# Designing a helical minibinder against a bacterial DNA polymerase beta domain protein

How can a small protein cover oily side chains without stranding the charges beside them? This site on a bacterial DNA polymerase beta domain protein region posed that problem, with tyrosines, isoleucines and a methionine lying among acidic and basic groups. The starting binder had two helices and 67 residues.

Target sequence: MSIEEILKEVLEKLERNNIEYMITGSLASNIHGVPRTTFDADIVISANFENLKKFIDEIKNSFYVDLDMVRDAFERKSIFNLIHYETGFKIDFIVKKQGAHFDMEFERRRAYTFAGRKCFFASPEDTILSKLLWAKIGESEKQFRDALGVAKIQAENLDFEYLQKSAENLGIKDMLEKLIEQLRRANLG

Starting binder: MSEAERMAKRAKKLFREYYRLYRAYYDDPGNPELRREADRAFTVFARALIAYLRVVKAEEERRRRRR

Co-folded model of the target and the binder:
């Protein structure tokens, strides 16, 4: 069973239970940038707890999940996991935080065909920003390369004004400047 | 308590240990050792889950052959 088949089931059941979502992380950088092998999926969700419980009830036969941990993540606006029984594939569900940045990111979601269906992904700009934030915090060359890959593929289609404003607000202006400089060097060669 | 039940309880305990570490990392991502600890705990959990599922599958196959 492929990652796409696993996610198709999950995304259909999210939608059936009126849970809005945004695919982020490595799957988002794969669809916008230079693909690489990924071992898990990251999905931001916006839901009330009643609908979340219904969703969990529908997937628990296919996925290992702990409802106490789901409740904890919902209350803290944090993270919980689903582990696909047959494959061990991990899906990280991130409960959307309140705030202008998180609301804007969610509003900017982009629709793409994935797994034979319309799915919602973080925008190319927000994918870059998230990758740069994680690269700075974790000192990760891999995360930075993912961001650079998105920037190279999307190129002039990126909203650089939005990127610069958002990077400043997130405290990652230095990371964005580093990325832009590497883009300039690549274009000069 | 059956072997399958013991294995399920062990997998659940290991998942909760992993989850505590992963949540700690998510809340404080500036400490990469927390991520490495969570990854190690996940590996131990995944082994336990796979072992449990193999036992459950074998019991189901034996039940089918007896009917």
């Amino acid at each position: 069973m492929s990652i796409e088949e696993i996610l198709k089931e999950v995304l259909e059941k999210l939608e059936r239970n009126n849970i809005e979502y945004m695919i982020t992380g490595s799957l988002a950088s794969n669809i916008h940038g230079v693909p690489r092998t990924t071992f898990d999926a990251d999905i931001v969700i916006s839901a009330n707890f009643e609908n979340l419980k219904k969703f969990i009830d529908e997937i628990k036969n296919s996925f290992y999940v702990d409802l106490d941990m789901v409740r904890d993540a919902f209350e803290r606006k944090s993270i919980f996991n689903l582990i696909h029984y047959e494959t061990g594939f991990k899906i990280d569900f991130i409960v959307k935080k309140q705030g202008a940045h998180f609301d804007m990111e969610f509003e900017r979601r982009r629709a793409y065909t994935f797994a034979g269906r319309k799915c919602f992904f973080a925008s190319p700009e927000d994918t870059i920003l998230s990758k740069l934030l994680w690269a700075k915090i974790g000192e990760s060359e891999k995360q930075f390369r993912d961001a650079l890959g998105v920037a190279k593929i999307q190129a002039e289609n990126l909203d650089f004004e939005y990127l610069q404003k958002s990077a400043e607000n997130l405290g990652i202006k230095d990371m964005l400047e580093k990325l832009i400089e590497q883009l300039r060097r690549a274009n000069l060669g | 308590m059956s072997e399958a039940e013991r294995m399920a309880k062990r997998a659940k305990k290991l998942f909760r240990e992993y989850y505590r570490l992963y949540r700690a990392y998510y809340d404080d991502p500036g400490n990469p050792e927390l991520r490495r600890e969570a990854d190690r705990a996940f590996t131990v959990f995944a082994r336990a889950l796979i072992a449990y599922l193999r036992v459950v599958k074998a019991e189901e196959e034996r039940r089918r052959r007896r009917r």

All structures and outcomes here were computed, and no affinity was measured. Each round was compared with the reference, the best design up to that point. Edits always refer to the binder.

## Round 1: p.Tyr19Trp

According to the prediction, p.Tyr19Trp left the binder no better or worse at holding the target. On the first helix, Tyr19 had hydrogen-bonded to the target backbone at Met69 and Ile79 and rested against Met69 and Phe80. Tryptophan lost those bonds and lay against Met69 and Asp72. Its broader ring may have just offset the missing hydroxyl. The edit was not kept.

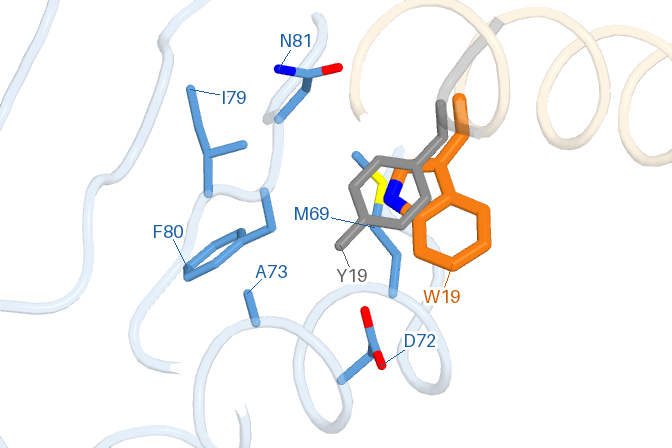
The p.Tyr19Trp edit near target Met69, Asp72 and Ile79, with the old side chain gray, the new one orange and target residues blue. Dashes in these pictures mark polar contacts in a single prediction; the text follows the consensus of the predictions, so the two can differ.

## Round 2: p.Pro32Met and p.Leu53Val

When p.Pro32Met and p.Leu53Val were introduced, the modelled complex was tighter. Both sat on the second helix. Pro32 had no stable contact, and methionine only grazed target Gly138; valine kept leucine's contact with target Tyr85. Binder Lys57 gained a salt bridge to target Glu86, while binder Tyr26 left target Trp134. The new bridge may have helped, but neither edit could be credited separately. Both entered the reference.

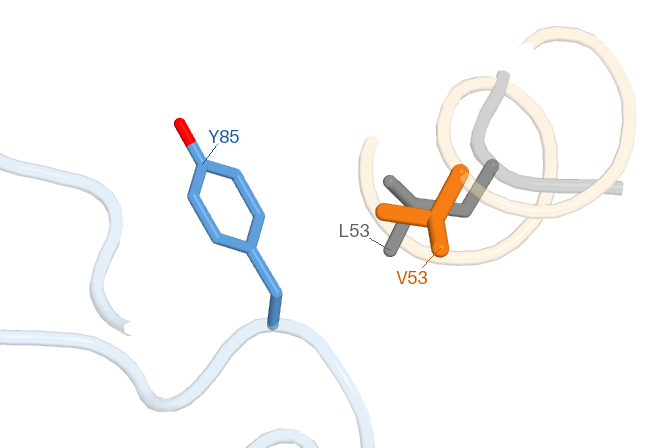
The p.Leu53Val edit beside target Tyr85.

## Round 3: p.Tyr22Gln

In the calculations, p.Tyr22Gln appeared to boost binding. Tyr22, on the first helix, had touched target Ile79 and Asp92 and hydrogen-bonded to the latter. Glutamine kept Ile79 and bonded to target Asn81, which binder Tyr18 released. Binder Tyr19 also gained a bond to target Asp72. A slimmer, flexible amide perhaps suited this partly polar spot better than a ring. The edit was carried forward.

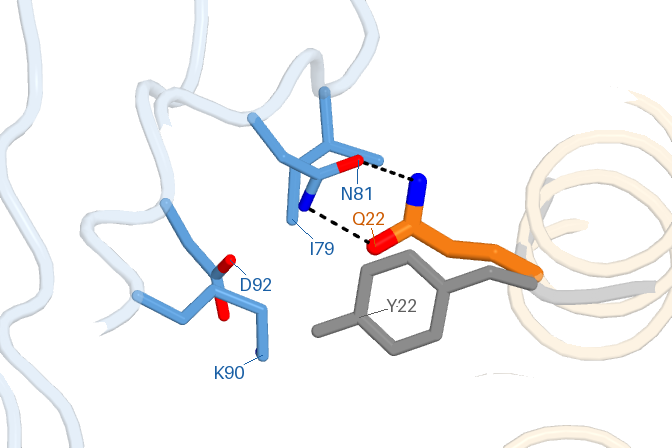
The p.Tyr22Gln edit among target Ile79, Asn81 and Asp92.

## Round 4: p.Tyr19Trp

This time, p.Tyr19Trp was predicted to make the binder better at holding the target. Tryptophan again gave up tyrosine's hydrogen bonds, but now spread across target Asp68 as well as Met69 and Asp72. Binder Tyr18 regained target Asn81, although binder Gln22 lost target Ile79. The intervening edits may have let the large ring settle differently: a substitution's value can depend on its neighbours. Trp19 joined the reference.

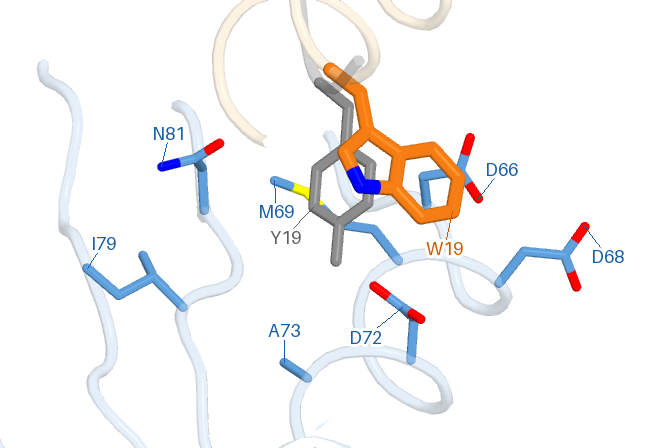
The p.Tyr19Trp edit against target Asp68, Met69 and Asp72.

## Round 5: p.Phe15His and p.Phe42Trp

With p.Phe15His and p.Phe42Trp in place, the predicted complex was much weaker. Phe15, on the first helix, had covered target Tyr64, Asp66, Met69 and Ile83. Histidine lost Asp66 but added hydrogen bonds to Tyr64 and Asn81. On the second helix, Trp42 kept phenylalanine's contacts with target Ile83 and Lys90. Burying a polar ring among oily groups may have cost more than its bonds repaid, though this pair alone could not show that. Both edits were dropped.

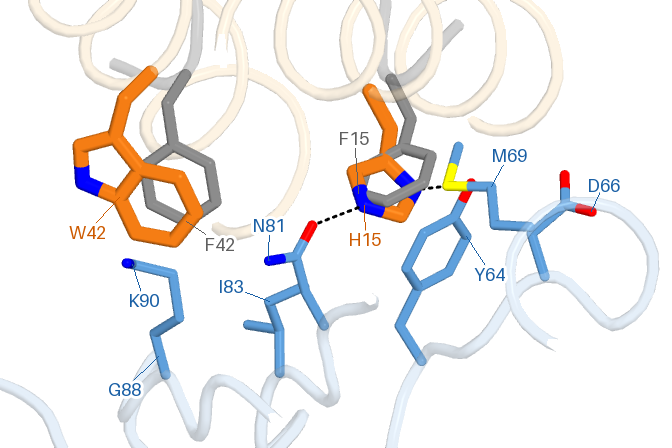
The p.Phe15His and p.Phe42Trp edits around target Tyr64, Asn81, Ile83 and Lys90.

## Round 6: p.Lys57Arg and p.Arg62Glu

In the model, p.Lys57Arg with p.Arg62Glu appeared neutral for binding. Late in the second helix, Arg57 preserved lysine's salt bridge to target Glu86, suggesting that either positive group could serve. Position 62 had no lasting target contact with either charge. The reference stood.

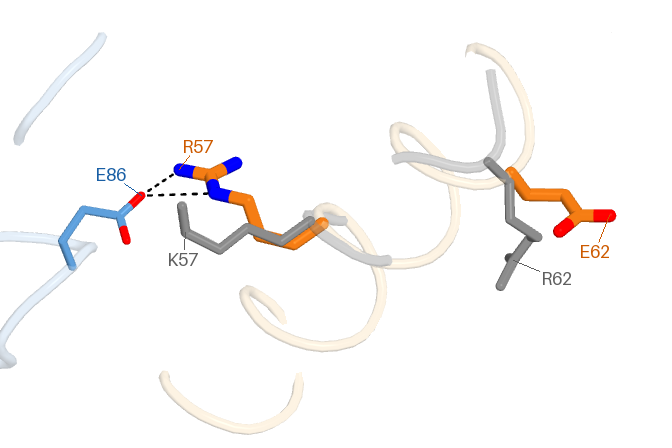
The p.Lys57Arg and p.Arg62Glu edits, with target Glu86.

## Round 7: p.Phe42Trp

According to the prediction, p.Phe42Trp alone made the binder worse at holding the target. The larger ring retained target Ile83 and Lys90 and reached Asn81, but binder Phe15 lost Ile83, possibly through crowding. The decline was smaller than in round 5, suggesting that His15 had added harm there. Phe42 stayed.

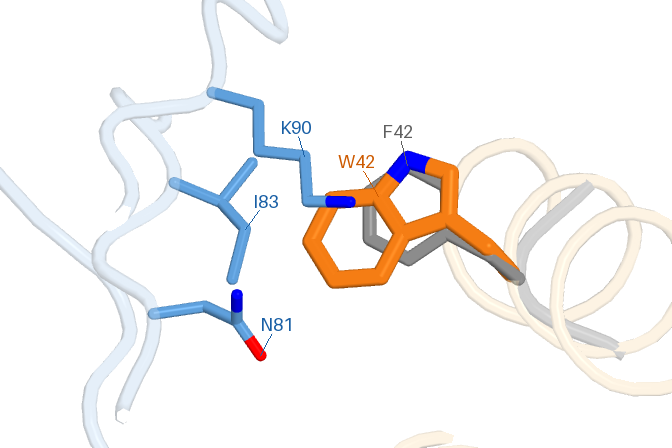
The p.Phe42Trp edit beside target Asn81, Ile83 and Lys90.

## Round 8: p.Leu49Phe

When p.Leu49Phe was introduced, the computed complex was weaker. On the second helix, both side chains lay against target Tyr64, Ile83 and Tyr85, but binder Lys57 lost its bridge to target Glu86. The rigid ring may have nudged the helix without finding new partners. Leucine was retained.

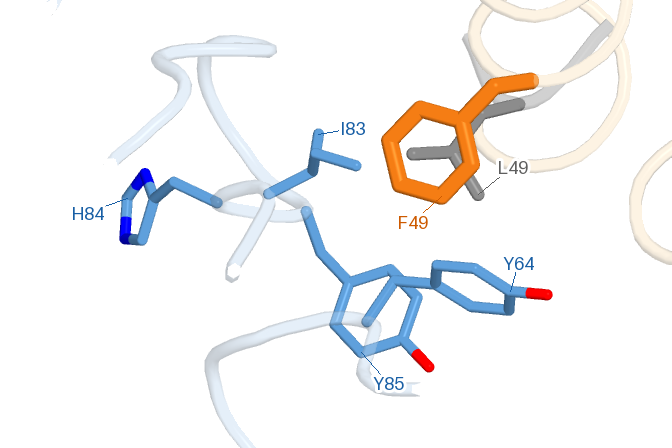
The p.Leu49Phe edit among target Tyr64, Ile83 and Tyr85.

## Round 9: p.Tyr26Phe

The p.Tyr26Phe edit appeared neutral for predicted binding. Near the end of the first helix, either ring rested on target Ile79, so the hydroxyl seemed dispensable. The reference did not change.

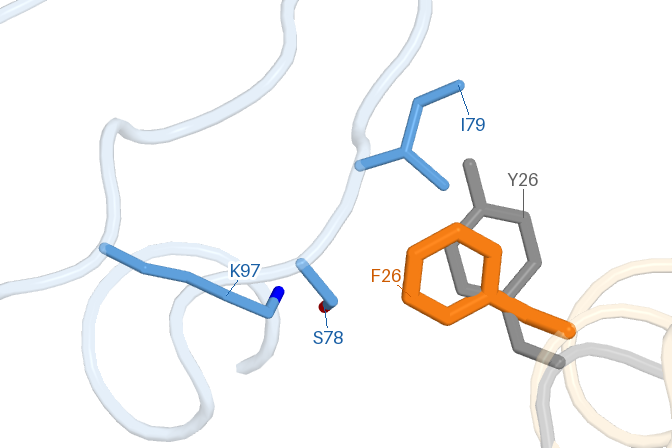
The p.Tyr26Phe edit next to target Ile79.

## Round 10: p.Phe45Met

The prediction was that p.Phe45Met made the binder far worse at holding the target. Phe45, on the second helix, had spanned target Tyr64 and Ile83; methionine kept only Ile83. Binder Trp19 also lost target Asp68. Methionine is hydrophobic too, so the likely requirement was a broad, flat ring able to reach Tyr64. The edit was discarded.

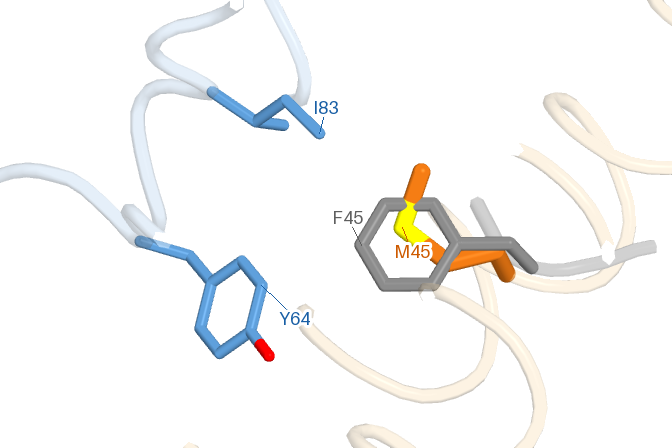
The p.Phe45Met edit near target Tyr64 and Ile83.

## Round 11: p.Phe15His and p.Leu49Phe

Combining p.Phe15His and p.Leu49Phe gave a much weaker modelled complex. His15 again bonded to target Tyr64 and Asn81, but lost both Asp66 and Ile83, and binder Tyr18 released Asn81. Phe49 kept leucine's three partners. The decline exceeded that with Phe49 alone, again implicating histidine, although it was never tried by itself. Neither edit was kept.

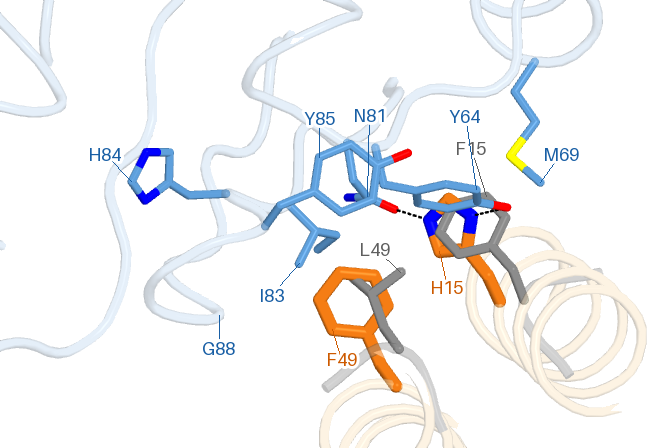
The p.Phe15His and p.Leu49Phe edits around target Tyr64, Asn81, Ile83 and Tyr85.

## Round 12: p.Arg23Gln and p.Phe45Val

In the calculations, p.Arg23Gln with p.Phe45Val appeared to compromise binding severely. Arg23, on the first helix, had formed a salt bridge with target Asp72 while lying near the like-charged Arg76. Glutamine exchanged these for hydrogen bonds to Arg76, Ser78 and the Ile79 backbone. Val45 lost target Tyr64 and scarcely reached Ile83. Losing that ring could have explained the result, as in round 10, leaving glutamine's effect unknown. Both edits were dropped.

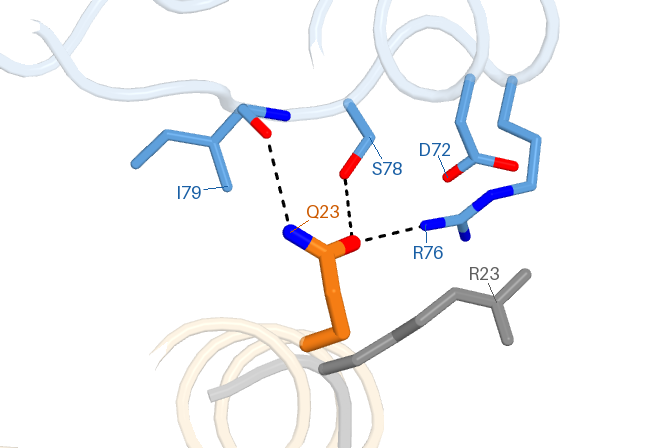
The p.Arg23Gln edit among target Asp72, Arg76, Ser78 and Ile79.

## Round 13: p.Pro29Lys

According to the prediction, p.Pro29Lys made the binder no better or worse at holding the target. In the loop between the helices, proline had touched target Trp134 and Ile137; lysine kept only Trp134. This edge of the interface seemed tolerant. Pro29 remained.

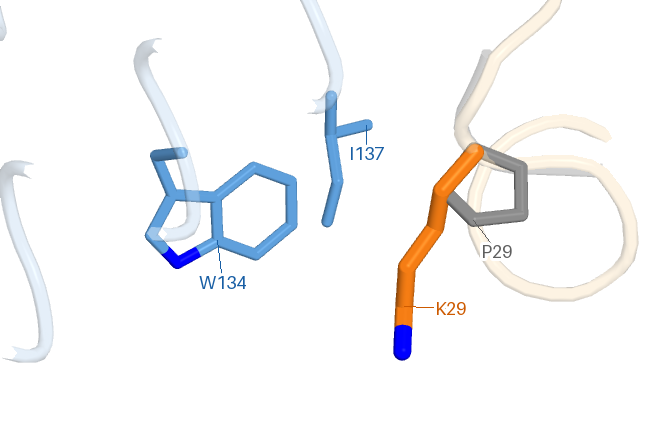
The p.Pro29Lys edit near target Trp134 and Ile137.

## Round 14: p.Arg16Ser and p.Leu49Gln

When p.Arg16Ser and p.Leu49Gln were introduced, the predicted complex was far weaker. Arg16, on the first helix, had bridged target Asp66 and Asp68, while Leu49 had covered target Tyr64, Ile83 and Tyr85. The variant could not be placed reliably, so its contacts were unknown. Removing the charge, putting an amide on an oily patch, or both could have been responsible. The reference stood.

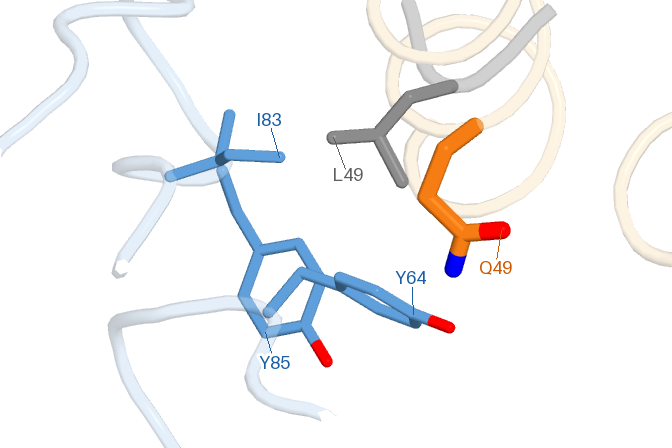
The p.Leu49Gln edit, with target Tyr64, Ile83 and Tyr85.

## Round 15: p.Tyr25His

In the model, p.Tyr25His appeared neutral for binding. Tyr25, on the first helix, had only brushed target Trp134, and histidine made no persistent contact, so there was probably little to lose. Binder Tyr26 gained contacts with target Ser78 and Lys97 without evident benefit. The edit was not adopted.

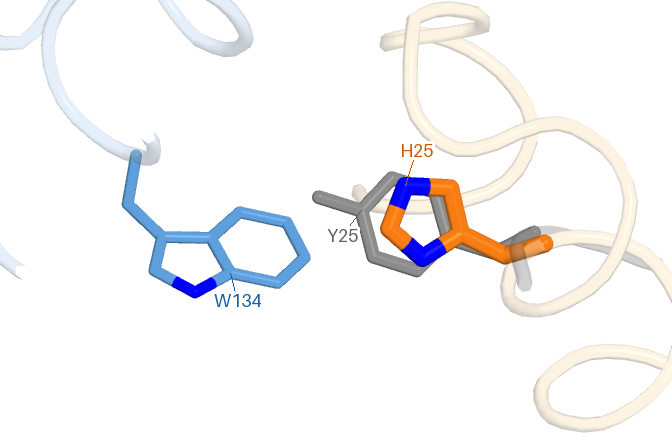
The p.Tyr25His edit near target Trp134.

## What the target wanted

The best design came from round 4 and carried p.Tyr19Trp, p.Tyr22Gln, p.Pro32Met and p.Leu53Val. It was predicted to bind far better than the start, with a confidently modelled interface.

Final binder: MSEAERMAKRAKKLFREYWRLQRAYYDDPGNMELRREADRAFTVFARALIAYVRVVKAEEERRRRRR

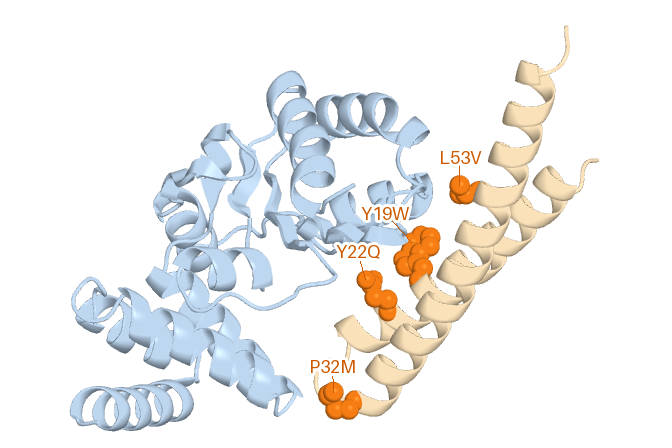
The whole final complex, with the target pale blue, the binder pale orange and side chains that differ from the start as orange spheres.

The predictions favored a closely fitted hydrophobic core over target Tyr64, Met69, Ile83 and Tyr85, built from binder Phe15, Phe42, Phe45 and Leu49. They favored tryptophan at binder position 19 once the other three edits were present, and glutamine over tyrosine at 22, though Gln22 ended with no steady contact.

Around that core, binder Tyr18 bonded to target Asn81, and salt bridges joined binder Arg16 to target Asp66 and Asp68, Arg23 to Asp72, Asp27 to Arg76, and Lys57 to Glu86. These pairings suggested keeping complementary charges, although none was tested in isolation. Binder positions 25, 26, 29 and 62 tolerated the changes tried.

The predictions argued against losing the ring at binder position 45, enlarging 42 or 49 and, less directly, placing polar side chains at 15 or 49. Extra hydrogen bonds did not rescue designs that gave up core packing.